The target was primosomal replication protein N.

Target sequence: MPQGAENTVRIGGILVAREALRWTPARVPVLDLRIEHGSRQVEAEVEREVSCELAIRAVGAVAQQIEVVPLGTSILIEGFLGAKSAKNRNPVLHVRTFELLEGN

Starting nanobody, numbered sequentially along the chain: EVQLVESGGGLVKPGGSLRLSCAASGFTLEIYFMAWFRQAPGKEREFVSAIKRDGSTSYADSVKGRFTISRDNAKNSLYLQMNSLRAEDTAVYYCAAWQFVSSSRFSAYWGQGTLVTVSS

Structure prediction before any mutation:
């Protein structure tokens, strides 16, 4: 069975910001968040430390689930990338699932 | 075993300044990501500022231009210089650090917090 083009991202980070929950005209909840990511990666046989900030968008039931996660929580997100809007082509990671990672 | 101990909190008038310190000890691996969070009574914990291992920094919008995070690797210390303090900055401030235990999992460490009160 053919699948669409691959667009799956798994990335971990610290949840550092959350906007207020909002609703589309169709009454679908939407939540915008941001994570701080850091990791060690091997690239061209050299280990390097990498970091980035990543915009996250949760839509539907997952928005309400992730809304209650305290800021500062380590979180693993699986989802797909899309543009913020037709005019703003910066990527946003759309949440399909998430897992809270225990810290301390 | 990593321990984080905050200090430098206190009572200050609006418009004043404080410098918070966080002494890190006991770590055997490099601390990858360090941050300040704060929690006011009855409110959820919120992000204040972070400094990454490469030296880059980030700030919550509410503190940009007023707060400066810095790090002294020789002393294993994290600092937060807080200027132009406002009543809404009143909170317990927590130092936090993250250390990877795998490529996608963290071990997080939190201090006990230091109280900052901004009041006339």
């Amino acid at each position: 069975m053919p699948q669409g083009a691959e667009n799956t991202v798994r990335i971990g980070g610290i949840l550092v910001a959350r906007e207020a929950l909002r609703w589309t005209p169709a009454r679908v909840p939407v939540l915008d968040l941001r994570i701080e990511h850091g990791s060690r990666q091997v690239e061209a046989e050299v280990e390097r430390e990498v970091s980035c900030e990543l915009a996250i968008r949760a839509v539907g039931a997952v928005a309400q689930q992730i809304e209650v996660v305290p800021l500062g929580t380590s979180i693993l997100i699986e989802g797909f990338l899309g543009a913020k809007s037709a005019k703003n082509r910066n990527p946003v990671l759309h949440v399909r699932t998430f897992e809270l990672l225990e810290g301390n | 075993e990593v321990q984080l101990v905050e200090s430098g909190g206190g009572l200050v008038k609006p418009g004043g300044s404080l410098r918070l310190s966080c002494a890190a000890s006991g770590f055997t691996l490099e601390i990858y990501f360090m941050a300040w969070f704060r929690q006011a009574p009855g409110k959820e914990r919120e992000f204040v500022s972070a400094i990454k291992r490469d030296g880059s920094t980030s700030y919550a919008d509410s503190v940009k231009g007023r707060f400066t995070i810095s790090r002294d690797n020789a002393k294993n210390s994290l600092y937060l210089q807080m200027n132009s303090l406002r009543a809404e900055d009143t909170a317990v401030y927590y130092c936090a650090a993250w250390q990877f235990v795998s490529s996608s999992r963290f071990s997080a460490y939190w201090g006990q917090g230091t109280l900052v009160t901004v009041s006339s």

All structures and effects described here were predicted by a structural model and, though plausible, have not been verified by experiment.

The first mutant carried S104L in the binder's CDR3, where the serine only grazed target L101. The predicted verdict for binding was essentially no change, and the starting design remained the running best. The leucine brushed target R10, G12, L76 and L101, while binder Y32 lost its hydrogen bond to the backbone of target S39. The larger side chain apparently found no snug site to occupy.

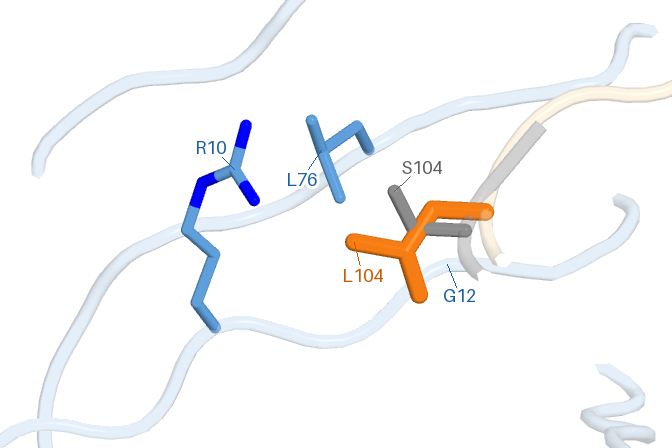
S104L beside target R10, G12 and L76, with the old side chain in gray, the new one in orange and target residues in blue. Here and below, any dashes link polar atoms that lie close in one sampled model; the discussion ignores those that don't recur across predictions.

F33L in CDR1 was paired with F100L in CDR3. Binder F33 had rested against target I14 and E36, whereas F100 had only skimmed target G38 and S39. Compared with the running best, the mutant was predicted to bind more weakly and was set aside. It could not be placed reliably on the target. Leucine may have covered less surface than a flat aromatic ring, although the effects of the two mutations could not be separated.

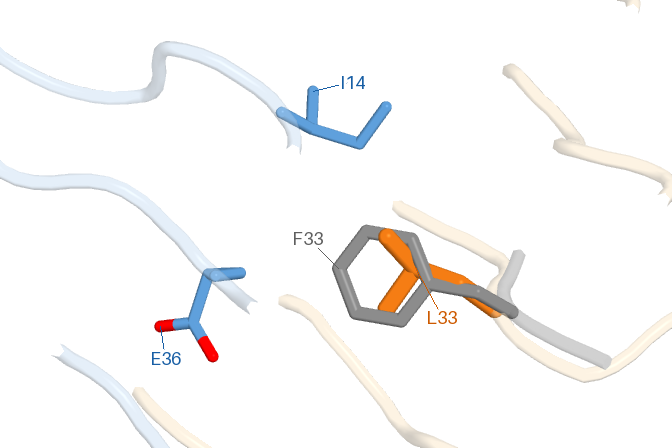
F33L with target I14 and E36.

F106Y added a hydroxyl to a CDR3 ring that lay against target S74. Checked in silico, it looked like an upgrade and became the running best. Y106 formed a hydrogen bond to the backbone of target G38, and binder F100 gained packing against target R40. Hydrogen bonds from binder Y32 to the target S39 backbone and from binder W98 to target S74 were lost. The hydroxyl probably anchored the ring to an exposed strand backbone well enough to outweigh these losses.

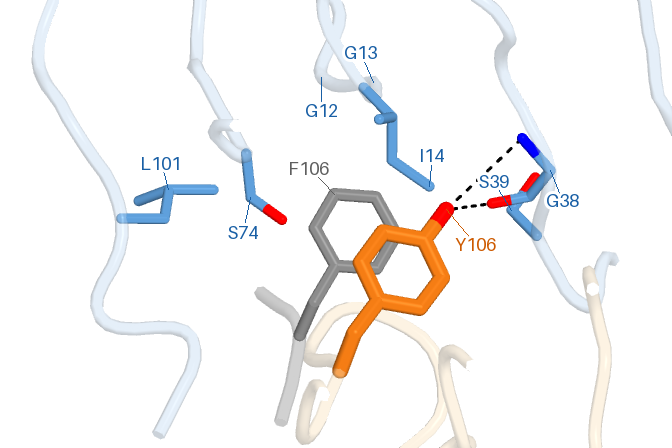
F106Y among target G13, I14, G38, S39 and S74.

F33K placed a lysine where the binder's phenylalanine met target I14 and E36. Introducing it sharply lowered the predicted affinity, and it was not kept. No dependable binding geometry emerged. Although lysine could in principle pair with E36, a flexible, charged side chain was probably a poor replacement for a ring covering the hydrophobic I14.

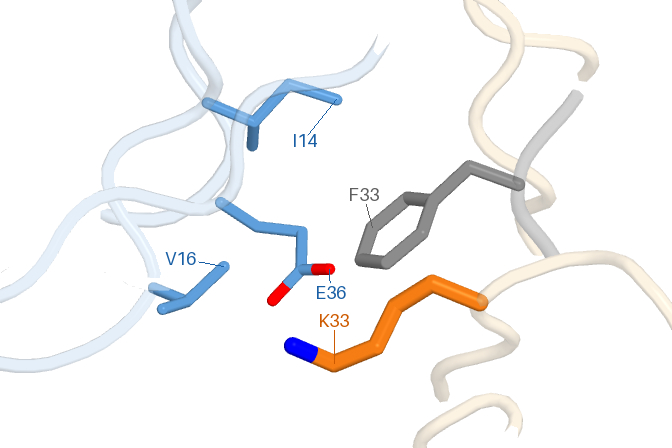
F33K with target I14, V16 and E36.

A108F enlarged a CDR3 alanine that lightly touched G103 and N104 at the target's C-terminus. In the prediction, this mutant came out far behind the running best and was dropped. Its position on the target was uncertain, leaving no new contacts to interpret. There may have been too little room for a bulky ring beside the target's tail.

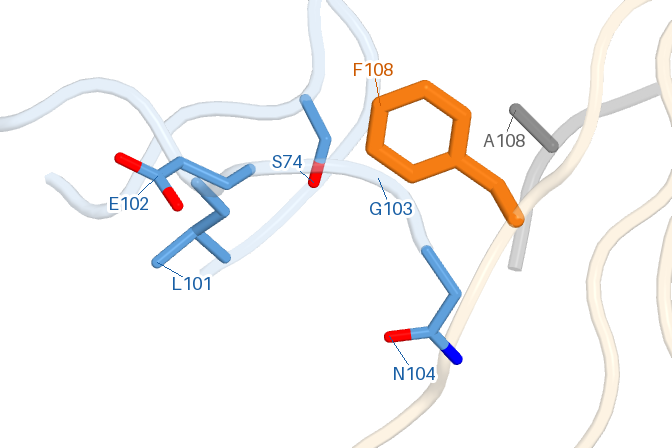
A108F near target S74 and L101 through N104.

Y32L and Y106Q replaced two binder tyrosines, each hydrogen-bonded to the backbone of target G38, with Y32 in CDR1 also lying against that glycine. So mutated, the binder was expected to bind less strongly, and both tyrosines were retained. L32 scarcely reached G38, and Q106 packed against target L101 instead, although binder W98 regained its hydrogen bond to target S74. The loosened hold on G38 was the likely cost, but neither mutation could be blamed alone.

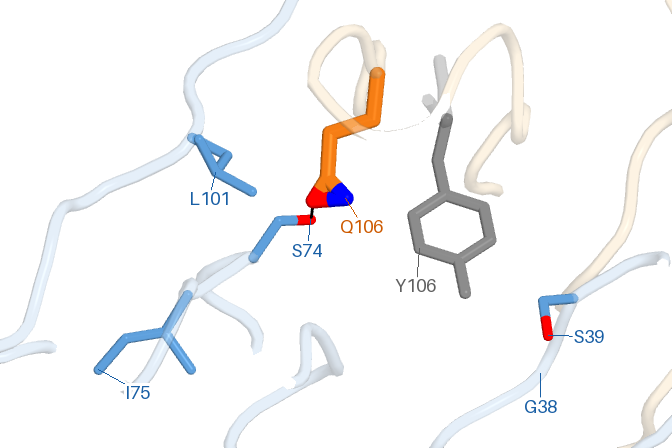
Y106Q with target G38, S39, S74, I75 and L101.

F33T and F100M were introduced together. Binder F33 had contacted target I14 and E36, and F100 had lain along target G38, S39 and R40. The computed verdict was severe impairment, so the running best stood. The model settled on no trustworthy complex. A short polar threonine and a flexible methionine plausibly failed to reproduce the broad packing of the rings, though their separate contributions were unknown.

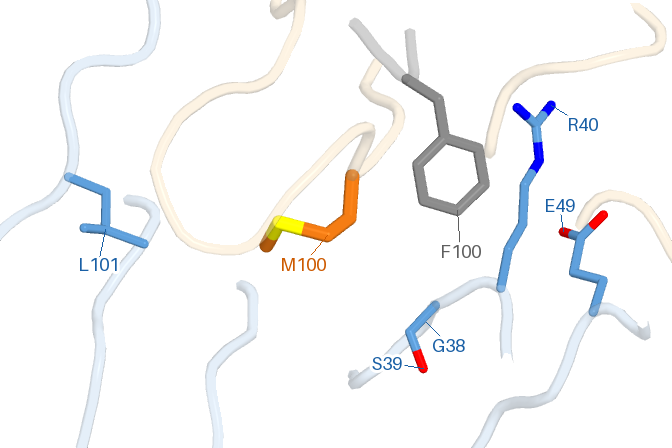
F100M, overlaid on the earlier design's pose, with target G38, S39, R40, E49 and L101.

S107R lengthened a CDR3 serine that made only glancing contact with target G103. The mutant and the running best were predicted to bind about equally, and the mutation was not carried forward. R107 formed a salt bridge with target E102, but binder Y32 no longer packed against target G38, nor binder F100 against target G38 and S39. The new charge pair may simply have been offset by the lost packing.

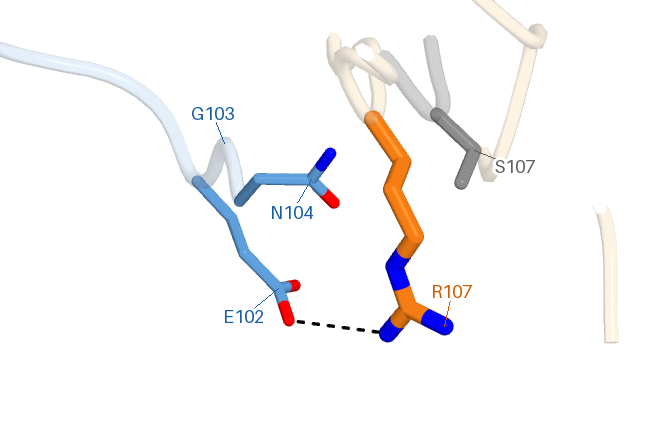
S107R beside target E102, G103 and N104.

D54L in CDR2 was combined with A108L in CDR3. The aspartate had just reached target S51, and the alanine had brushed target G103 and N104. In silico, the pair looked like a major downgrade and was discarded. No reliable bound arrangement was found. Together with A108F, this suggested that binder position 108 tolerated bulk poorly, although removing the aspartate could also have contributed.

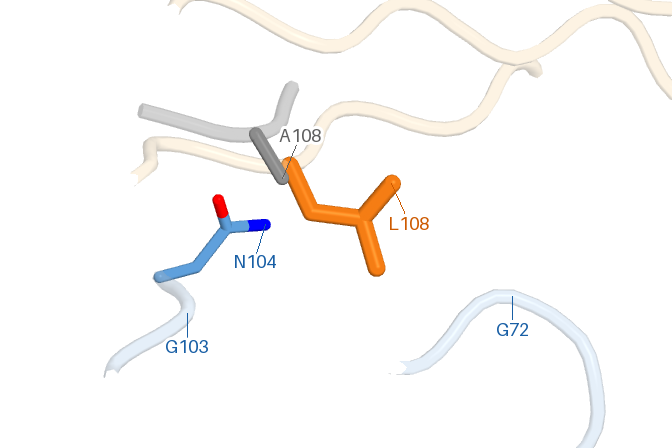
A108L with target G72, G103 and N104.

E30D and F33K altered two CDR1 residues: E30 formed a salt bridge with target R40, and F33 covered target I14 and E36. Introducing both greatly reduced the modelled affinity, and neither was kept. The mutant had no well-defined placement. Because F33K had been very damaging by itself, the result said little about shortening the acidic side chain at position 30, except that it brought no rescue.

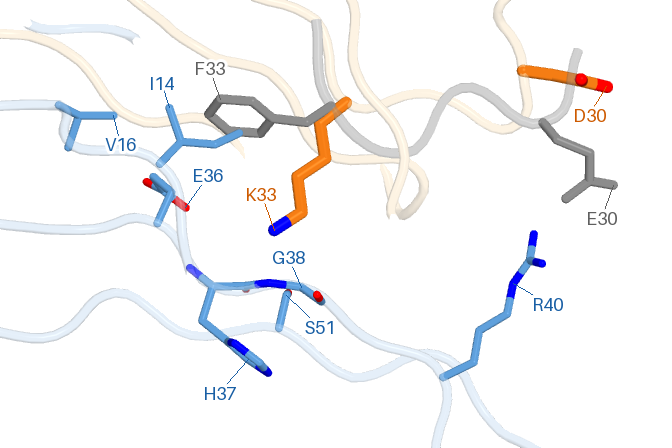
F33K and E30D, overlaid on the earlier design's pose, with target I14, V16, E36, G38 and R40.

F33K was also combined with W98Y in CDR3. Both original rings rested on target I14, with F33 extending to target E36 and W98 to target G72. This mutant was predicted to fall far behind the running best, which was retained. Its contacts could not be assigned with confidence. The lysine was probably sufficient to explain the decline, leaving open whether tyrosine could serve at binder position 98.

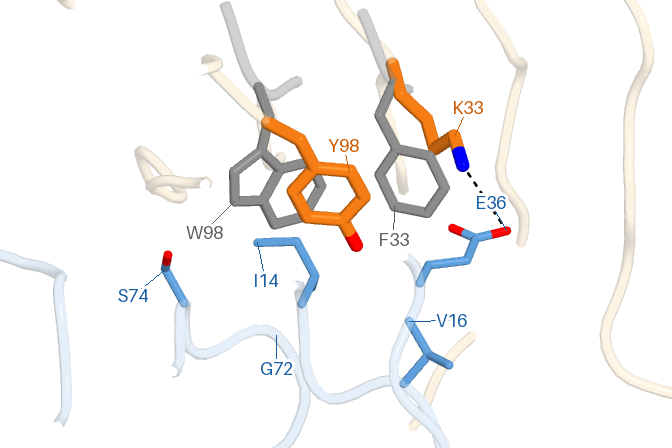
W98Y and F33K with target I14, V16, E36, G72 and S74.

S58G removed a CDR2 side chain that was hydrogen-bonded to target E36. With this mutation, the binder was expected to bind about as strongly as before, and the serine stayed. G58 made no persistent contact, while binder F33 gained packing against target V16. The serine's hydrogen bond may have been worth little, or the added packing may have compensated for it.

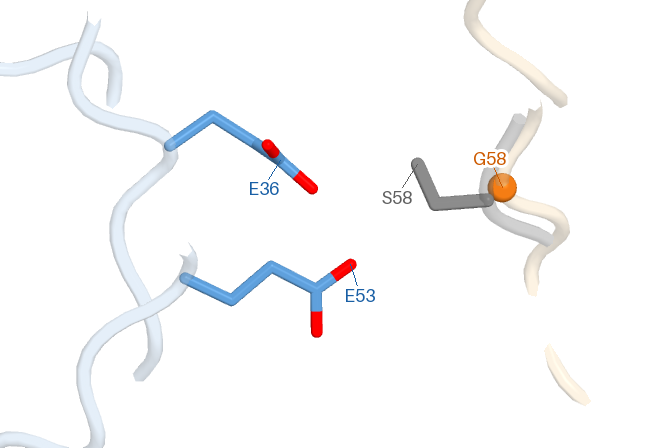
S58G near target E36 and E53.

R105L and S107Y changed two CDR3 residues that, in the running best, only grazed target E102 and G103, respectively. The predicted verdict was improvement, and this mutant became the running best. Y107 packed against target E102, which L105 still hardly touched. Binder Y106 gained packing against target S74, while binder F100 lost its packing against target R40. An aromatic ring may have suited the target's tail better than serine or arginine, but neither mutation was examined alone.

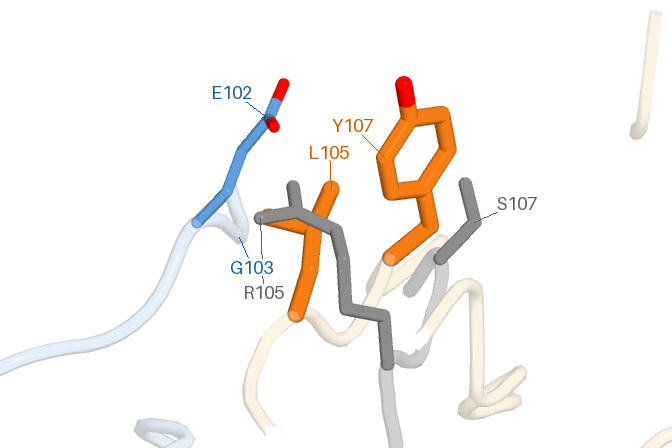
S107Y and R105L beside target E102 and G103.

S104G removed the side chain of a binder serine in faint contact with target L76 and L101. Set against the running best, the mutant was predicted to bind more tightly and took its place. G104 itself only skimmed target G12 and L76, but neighboring binder L105 now lay against target S74, I75 and L76, while binder Y106 gave up its packing against S74. Glycine probably let the loop bend in a way that serine or leucine would disfavor, seating L105 on a largely hydrophobic stretch of strand.

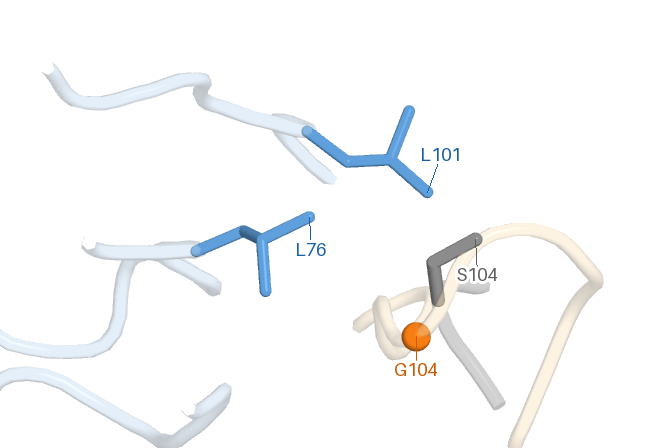
S104G with target L76 and L101.

R53N in CDR2 accompanied Y106L in CDR3. Binder R53 had packed against target E49 and formed a salt bridge with it, while lying near the like-charged target R40. Binder Y106 had rested on target G13 and I14 and hydrogen-bonded to the target G38 backbone, with its own backbone bonded to target S74. Evaluated computationally, the pair looked like a large downgrade and was not adopted. N53 scarcely met E49, L106 only brushed target S74, L101 and E102, and binder L105 lost its packing along target S74 to L76. Binder E30 also came close to the like-charged E49. Losing either the salt bridge or the tyrosine anchor could have contributed.

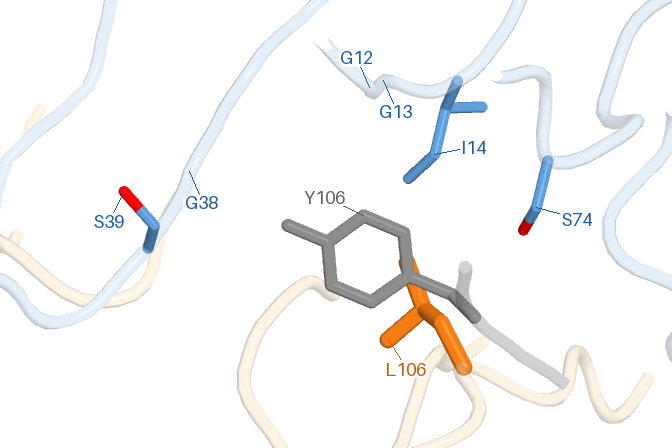
Y106L among target G13, I14, G38, S39 and S74.

E30N and S103G were made together. Binder E30 had formed a salt bridge with target R40, and S103 in CDR3 had lightly touched target L76. The mutated binder was expected to bind more strongly and became the running best. N30 had no lasting target contact, and binder G103 only grazed target R10 and L76, so the contacts did not explain the gain. Extra loop flexibility or removal of a negative charge near target E49 might have helped, but neither mutation was isolated.

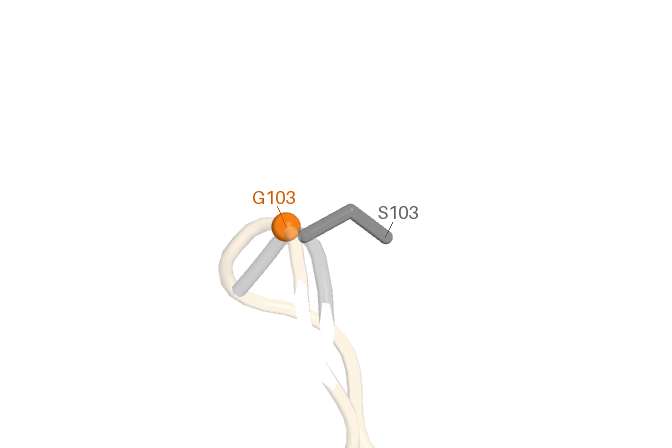
S103G, with no target residue close enough to be drawn.

W98S replaced a binder tryptophan that lay across target I14 and G72 and was hydrogen-bonded to the G72 backbone. Introducing serine lowered the predicted affinity steeply, and the tryptophan was kept. The model found no convincing placement for the mutant. Serine was presumably too small to span these residues, leaving a gap where the indole ring had been.

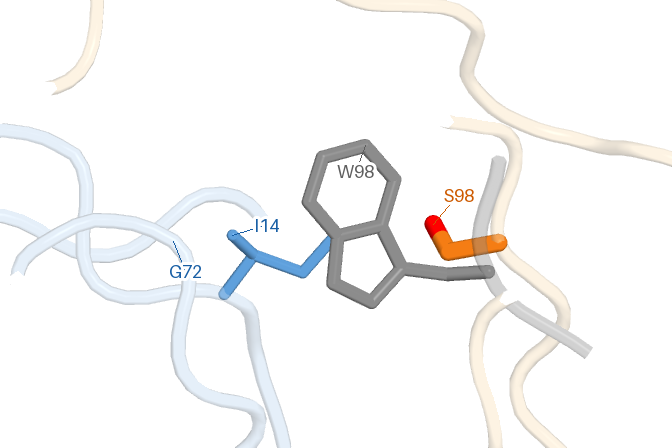
W98S with target I14 and G72.

Y106N exchanged the binder tyrosine that packed against target I14, hydrogen-bonded to the target G38 backbone and bonded through its own backbone to target S74. The mutant was computed to come out far behind the running best and was rejected. N106 instead made a backbone-to-backbone hydrogen bond with target G103. Binder F100 replaced Y32 in packing against target S39, and binder D54 lost its contacts with target E49 and S51. Asparagine could form hydrogen bonds but probably lacked the reach and ring surface to engage G38 and I14 together.

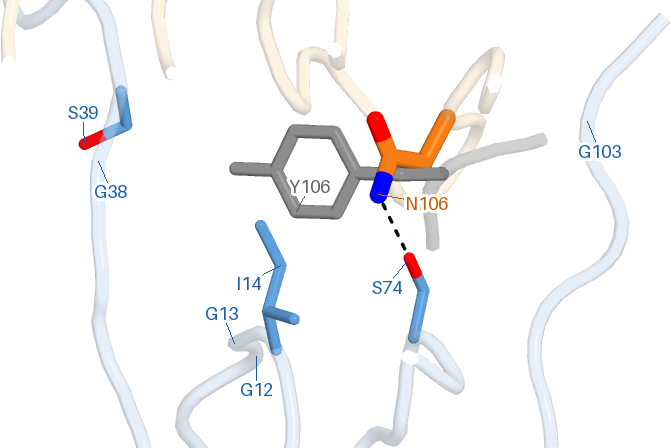
Y106N among target G13, I14, G38, S74 and G103.

The best design overall carried E30N, S103G, S104G, R105L, F106Y and S107Y. It was predicted to bind far better than the starting nanobody, and its interface was modelled with confidence.

Final sequence: EVQLVESGGGLVKPGGSLRLSCAASGFTLNIYFMAWFRQAPGKEREFVSAIKRDGSTSYADSVKGRFTISRDNAKNSLYLQMNSLRAEDTAVYYCAAWQFVSGGLYYAYWGQGTLVTVSS

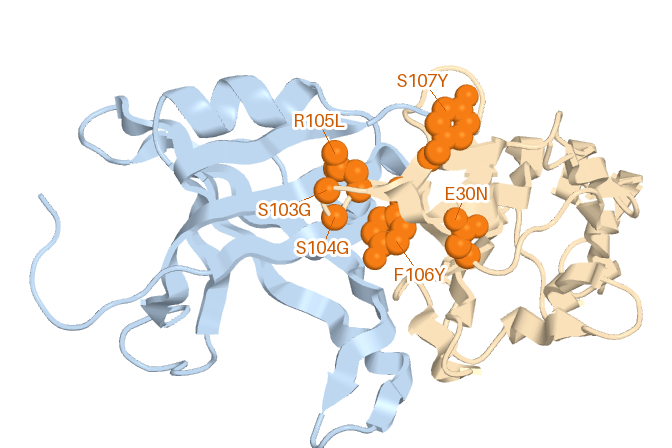
The whole final complex, with the target in pale blue, the binder in pale orange and side chains that differ from the start as orange spheres.

Overall, the predictions favored aromatic binder residues gathered around target I14: phenylalanine at 33, tryptophan at 98 and, at 106, a tyrosine able to reach the target G38 backbone. They also favored glycine at binder position 104, apparently to seat L105 against target S74 to L76. L105 with Y107, and N30 with G103, were favored as pairs, with Y107 and the small A108 ultimately lying along the target's tail.

Around this core, the preferred model paired binder E44, K52 and R53 with the oppositely charged target R18, E36 and E49, and set framework F37, F47 and W110 against the surface formed by target V16, L71 and G72, although none of these binder residues was mutated alone. Polar contacts were not always decisive, since adding a salt bridge at binder position 107 or removing a hydrogen bond at 58 left predicted binding about the same. The predictions argued against lysine at binder position 33, small polar residues at 98 or 106 and bulk at 108, and, less directly, against other nonaromatic replacements at 32, 33, 100 and 106.